The target is a bacterial CHRD domain-containing protein.

Target sequence: MNPGQGIICYDVSAMSIGEVTGVHIHEAPAGVNGPVVVGLTFGSGCVTVDRDLAKDILKNPSDYYINVHTAEFPAGAIRGQLNK

Starting minibinder sequence: DEERAAFLANLDIGLAGSGTKTYTVRAPDGKEYPITATYTHERNRWRLRIVFTNDPSKYLVINLEIFD

All structures and binding effects described here are predicted by computation, and none is measured in a laboratory.

## Variant 1: Leu15 and Glu65

The binder takes phenylalanine in place of Leu15, which rests against target Pro61, and valine in place of Glu65, whose backbone hydrogen-bonds to target Cys9. This variant is predicted to bind about as strongly as its parent, the starting design, which is kept. Phe15 only grazes target Lys84. Val65 retains the backbone bond, which probably needs no particular side chain.

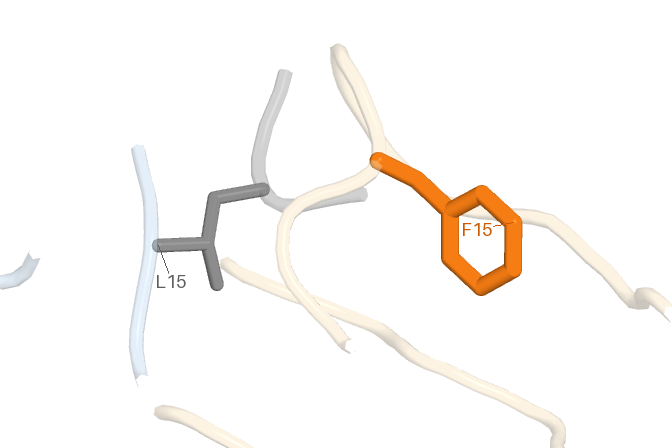
Phenylalanine in place of Leu15, with the old binder overlaid on the new pose; old side chains are gray, new ones orange and target residues blue, though none is near enough to appear here. The close-ups each come from a single predicted structure, whose polar contacts are dashed; a bond that most other predictions lack is treated as absent in the text.

## Variant 2: Phe7, Leu60 and Asp68

Tyrosine goes in place of Phe7, methionine in place of Leu60 and alanine in place of Asp68. On the target, Phe7 touches Phe73, Ala77 and Ile78; Leu60 touches Ile17, Val68 and Ile78; and Asp68 meets Arg51, Lys55 and Leu58. The changes basically leave predicted binding as it was, and the parent stays. Tyr7 and Ala68 give up contacts, but Met60 covers leucine's patch and adds target Ala14, suggesting that another flexible hydrophobic residue fits there.

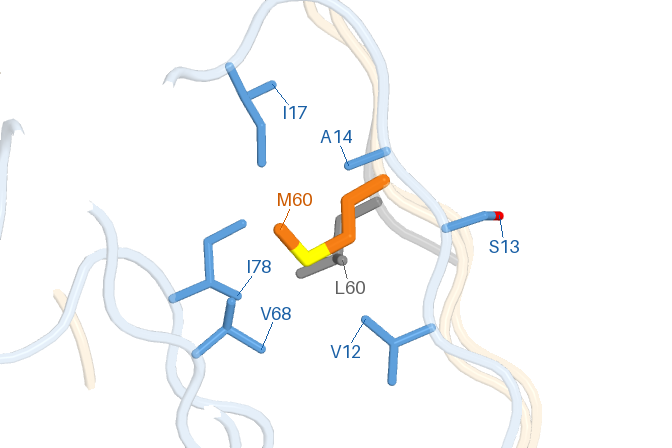
Methionine in place of Leu60, near target Ala14, Ile17, Val68 and Ile78.

## Variant 3: Ile13 and Tyr59

Aspartate stands in place of Ile13, which brushes target residues 81 to 83, and threonine in place of Tyr59, which lies against target Ala14 and Met15. The computed effect on binding is neutral, so neither is kept. Asp13 finds no steady partner. Thr59 loses the ring's packing but keeps its backbone bond to target Met15, perhaps the more important interaction.

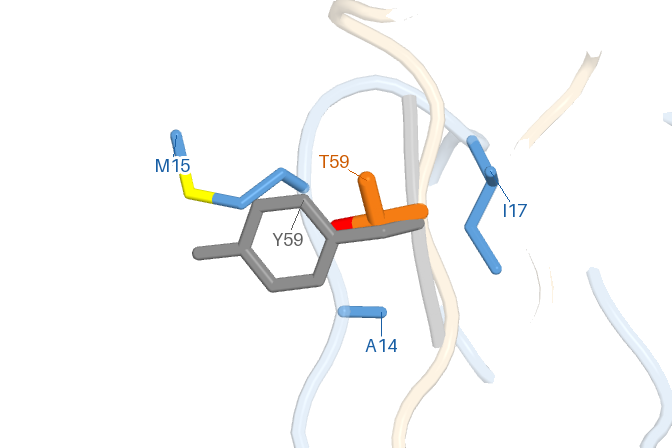
Threonine in place of Tyr59, near target Ala14, Met15 and Ile17.

## Variant 4: Leu8, Lys58 and Leu64

This variant has serine in place of Leu8, leucine in place of Lys58 and phenylalanine in place of Leu64. On the target, Leu8 contacts Ala77 and Ile78, Lys58 contacts Ser16, and Leu64 contacts Tyr10 and Ile66. Relative to the parent, the set seems to disfavor complex formation in the model, and it is dropped. Ser8 only skims target Ala77, Leu58 still meets Ser16, and Phe64 additionally reaches target Ile8 and Leu82. The ring may crowd its site, though the other changes could contribute.

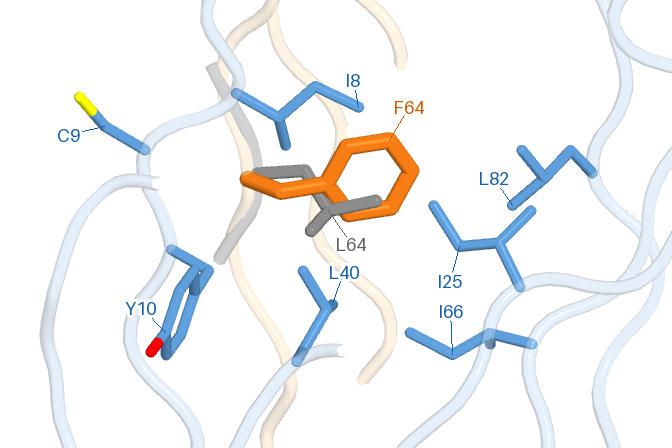
Phenylalanine in place of Leu64, among target Ile8, Tyr10, Ile66 and Leu82.

## Variant 5: Ile13 and Ala16

Tyrosine goes in place of Ile13 and glutamate in place of Ala16, both in light contact with the target's C-terminal end. Should the binder carry these, its affinity is expected to hold steady, so the parent remains. Tyr13 stays loosely engaged. Glu16 settles against target Lys84, but exposed opposite charges may gain little in water.

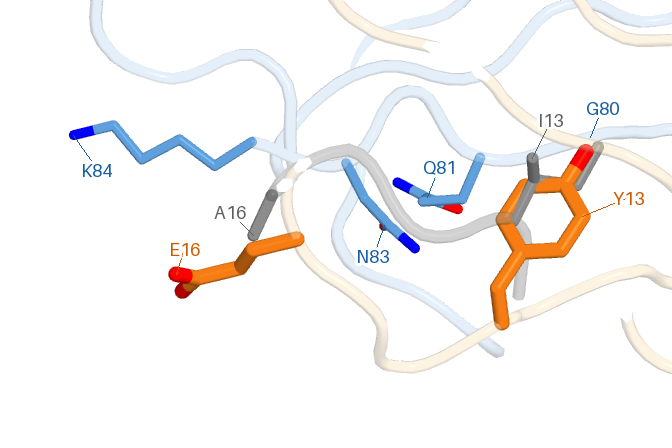
Tyrosine in place of Ile13 and glutamate in place of Ala16, near target Gln81, Asn83 and Lys84.

## Variant 6: Lys58 and Leu64

The binder takes glutamate in place of Lys58, beside target Ser16, and threonine in place of Leu64, against target Tyr10 and Ile66. It is predicted to bind more weakly than the parent and is set aside. Glu58 still meets Ser16, whereas Thr64 hardly reaches its neighbors. Lost hydrophobic packing is a likely cause, although removing Lys58, as in variant 4, may also matter.

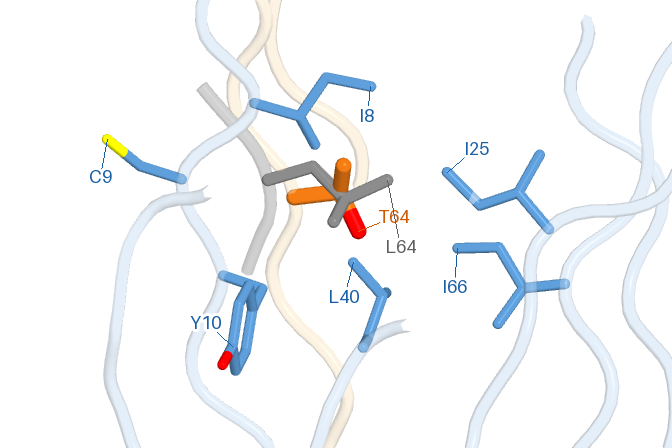
Threonine in place of Leu64, among target Ile8, Cys9, Tyr10 and Ile66.

## Variant 7: Ala9, Asn10 and Asp12

Here leucine is in place of Ala9, glycine in place of Asn10 and serine in place of Asp12. The originals skim the target around Ala30, Arg79 and Gln81. In essence, the changes do nothing to modelled binding, and they are not adopted. Leu9 and Gly10 brush target Arg79 and Ser12 brushes target Asn83, apparently exchanging one marginal fit for another.

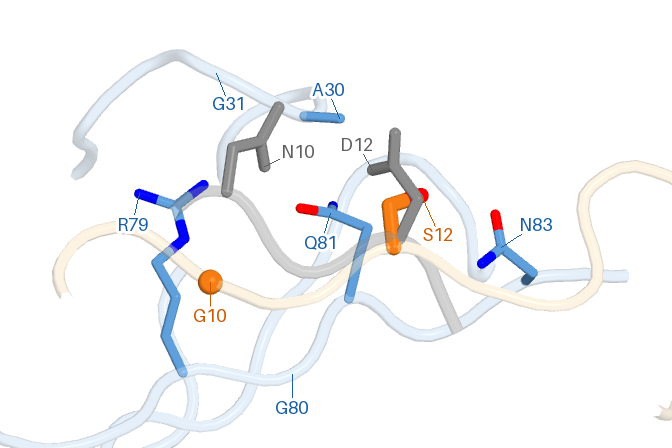
Serine in place of Asp12 and glycine in place of Asn10, near target Ala30, Arg79, Gln81 and Asn83.

## Variant 8: Ile13 and Leu64

Valine stands in place of Ile13, loosely beside target residues 81 to 83, and aspartate in place of Leu64, which presses on target Tyr10 and Ile66. The predicted effect on binding is strongly unfavorable, and the parent stays. No reliable bound structure emerges, so new contacts cannot be assigned. Since position 13 has tolerated other residues, the likelier cause is the cost of burying a charge at 64.

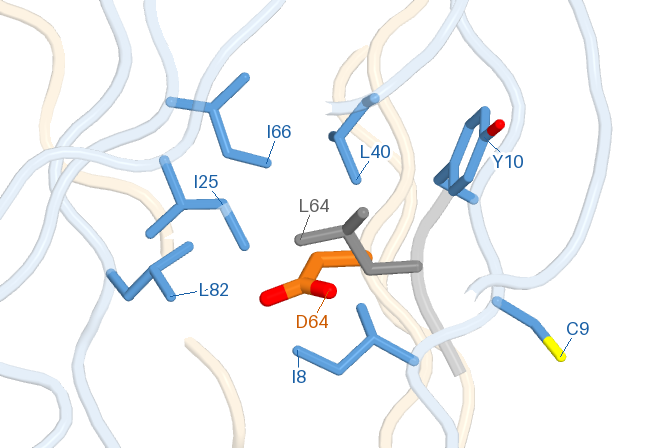
Aspartate in place of Leu64, with target Ile8, Tyr10, Ile66 and Leu82.

## Variant 9: Glu2, Ile13 and Phe67

The changes are alanine in place of Glu2, glutamate in place of Ile13 and methionine in place of Phe67. The first two positions scarcely touch the target, while Phe67 meets target Ile7 through packing and a backbone bond. Complex formation seems unaffected in the model, and the parent is retained. Ala2 and Glu13 make no lasting contact. Met67 preserves both interactions and adds target Cys9, so the ring looks dispensable.

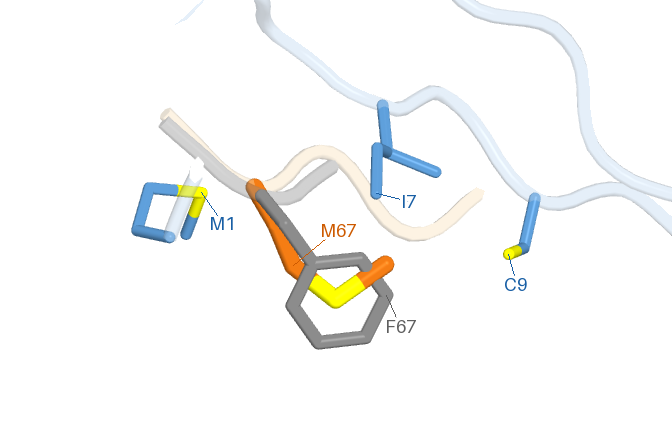
Methionine in place of Phe67, near target Met1, Ile7 and Cys9.

## Variant 10: Asn10 and Ile13

Histidine goes in place of Asn10 and glycine in place of Ile13, both of which graze the target around Gln81. With this pair, predicted affinity holds level, and the parent stands. His10 has no stable partner, Gly13 only brushes target Asn83, and binder Leu60 loses target Ile17. In this pose, the altered positions probably contribute little.

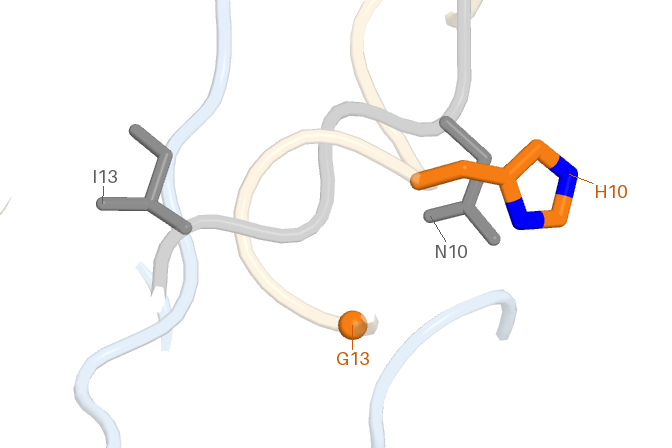
Glycine in place of Ile13 and histidine in place of Asn10, with the old binder overlaid on the new pose and no target residue near enough to draw.

## Variant 11: Leu11 and Asp12

The binder takes phenylalanine in place of Leu11, whose backbone bonds to target Gln81, and lysine in place of Asp12, which skims target Ala30, Gln81 and Asn83. It is computed to bind about as well as the parent, which is kept. Lys12 remains peripheral. Phe11 trades the backbone bond for packing against target Arg79 and Gly80, and these effects may cancel.

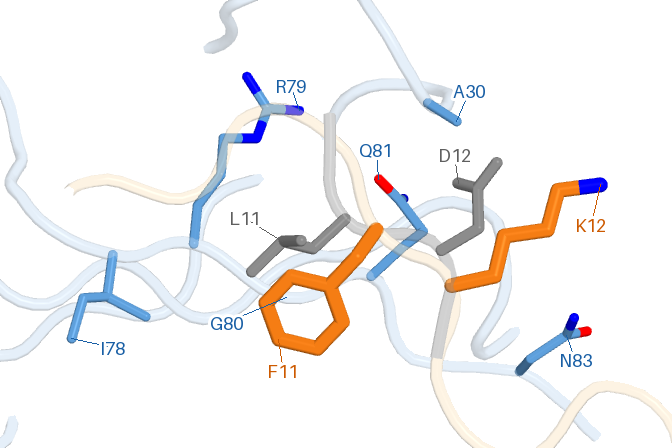
Phenylalanine in place of Leu11 and lysine in place of Asp12, near target Arg79, Gly80, Gln81 and Asn83.

## Variant 12: Ala16, Leu60 and Ile62

This variant has valine in place of Ala16, glutamate in place of Leu60 and alanine in place of Ile62. On the target, Ala16 grazes Asn83 and Lys84; Leu60 covers Ile17, Val68 and Ile78; and Ile62 covers Val12 and Ile66. What the changes do is sharply reduce predicted binding, so they are discarded. Val16 stays marginal, Glu60 loses target Ile17, and Ala62 hardly reaches the surface. A charge on a nonpolar patch and a gap beside it could each be responsible.

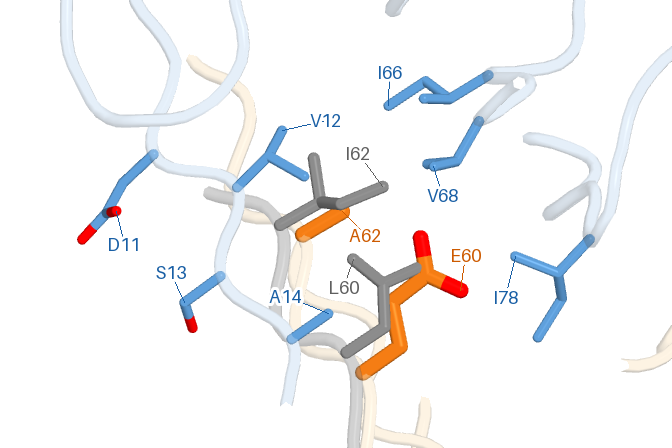
Glutamate in place of Leu60 and alanine in place of Ile62, near target Val12, Ile66, Val68 and Ile78.

## Variant 13: Ile13 and Gly14

Valine stands in place of Ile13, which brushes target residues 81 to 83, and asparagine in place of Gly14, which brushes target Asn83. The predicted effect on binding is favorable, and this variant becomes the parent. Val13 forms backbone bonds with target Arg79 and Gln81, and Asn14 hydrogen-bonds to target Asn83. Binder Asp12 also gains a salt bridge to target Arg79. The segment seems to pair better with the target strand, though neither change can be credited alone.

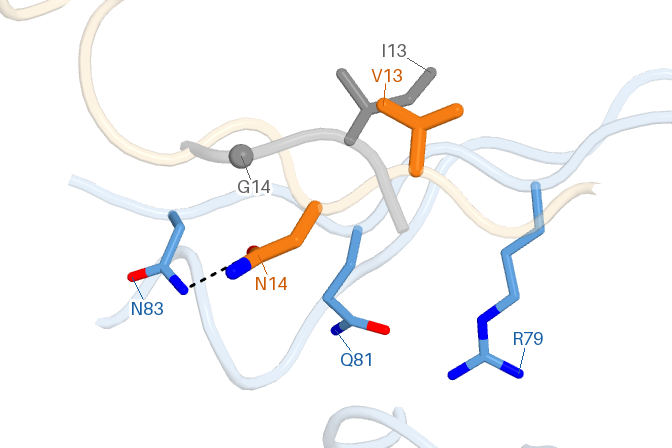
Valine in place of Ile13 and asparagine in place of Gly14, near target Arg79, Gln81 and Asn83, with the old binder overlaid on the new pose.

## Variant 14: Glu3, Leu8 and Ile66

The binder takes glycine in place of Glu3, tyrosine in place of Leu8 and valine in place of its own Ile66. Glu3 has no steady contact, Leu8 now touches target Phe73 and Ala77, and Ile66 touches target Ile8, Ala54, Ile57 and Leu58. Relative to the new parent, modelled complex formation seems unaffected, and the changes are dropped. Gly3 stays unengaged, Tyr8 lies on target Ala77 and Ile78, and Val66 loses only target Ile57. Enough packing presumably survives.

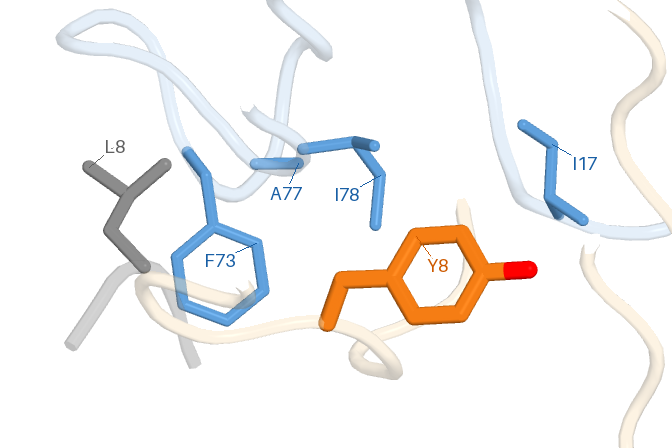
Tyrosine in place of Leu8, near target Phe73, Ala77 and Ile78, with the old binder overlaid on the new pose.

## Variant 15: Phe7, Leu8 and Asn10

Proline goes in place of Phe7, glutamine in place of Leu8 and histidine in place of Asn10. In the parent, Phe7 grazes target Ala77, Leu8 rests on target Phe73 and Ala77, and Asn10 has no steady partner. Should the binder carry all three, its affinity is expected to rise, making this the new parent.

Pro7 meets target Ala75, while Gln8 makes only light contacts. His10 lies against target Phe73 and Ala77 and forms a backbone bond with Gly76. Binder Leu11 gains a backbone bond to target Ala77, although Leu15 lets go of target Gly80 and Gln81. Histidine brought no gain in variant 10, so any benefit from it probably depends on its neighbors.

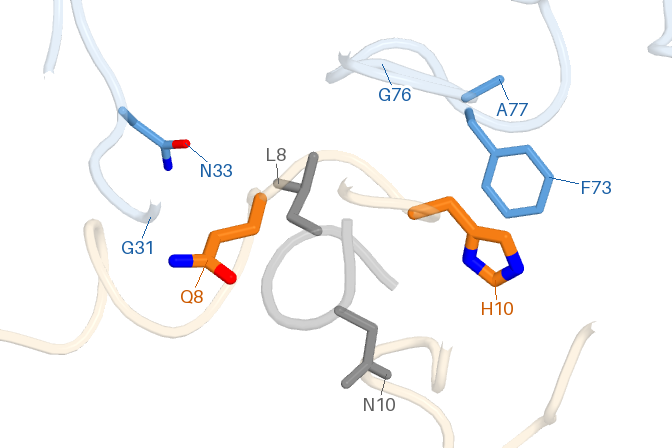
Glutamine in place of Leu8 and histidine in place of Asn10, near target Phe73, Gly76 and Ala77, with the old binder overlaid on the new pose.

## Variant 16: Ala9, Ile62 and Phe67

Glycine stands in place of Ala9, and tyrosine in place of both Ile62 and Phe67. On the target, Ala9 touches Gly76 and Arg79, Ile62 touches Val12 and Ile66, and Phe67 touches Ile7. This binder is predicted to bind far more weakly than the parent, which stays. Gly9 loses alanine's packing and Tyr67 keeps the old contacts. Tyr62 even adds target Val68 and a hydrogen bond to the Gly80 backbone. The contacts alone do not explain so large a loss; crowding at 62 or a looser loop at 9 might.

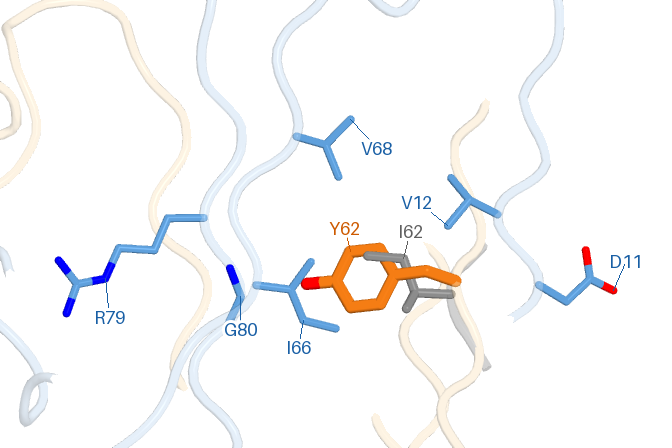
Tyrosine in place of Ile62, among target Val12, Ile66, Val68 and Gly80.

## What the target asks of a binder

The best design is variant 15, predicted to bind far better than the start. It carries Pro7, Gln8 and His10, along with Val13 and Asn14 from variant 13.

Final sequence: DEERAAPQAHLDVNLAGSGTKTYTVRAPDGKEYPITATYTHERNRWRLRIVFTNDPSKYLVINLEIFD

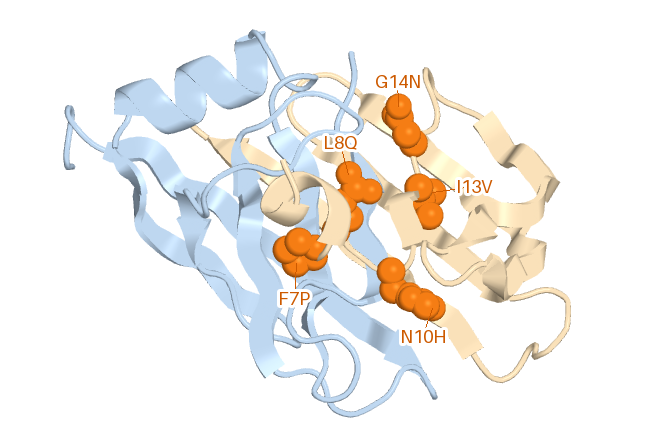
The final complex, with the target pale blue, the binder pale orange and the side chains that differ from the start as orange spheres.

The predictions favor a binder that pairs backbones with two target strands. Binder residues 59, 61, 63, 65 and 67 bond along target Ile7 to Met15, and the side-chain changes at 59, 65 and 67 preserve those bonds. Between them, binder Leu60, Ile62, Leu64 and Ile66 cover a largely nonpolar surface. Medium-sized hydrophobic side chains are favored here, with methionine tolerated at 60 and valine at 66.

Both predicted gains come from binder residues 7 to 14, which run along target Ala75 to Asn83. The favored combination has Pro7 and His10 for packing, backbone bonds from His10, Leu11 and Val13, acidic Asp12 facing target Arg79, and polar Asn14 facing target Asn83.

The predictions argue against a negative charge at 60 or 64, and against small or aromatic side chains at 62 or 64. Every variant with weaker predicted binding alters Ile62 or Leu64, though always alongside other changes, so the favored course is to preserve that core and refine the strand pairing beside it.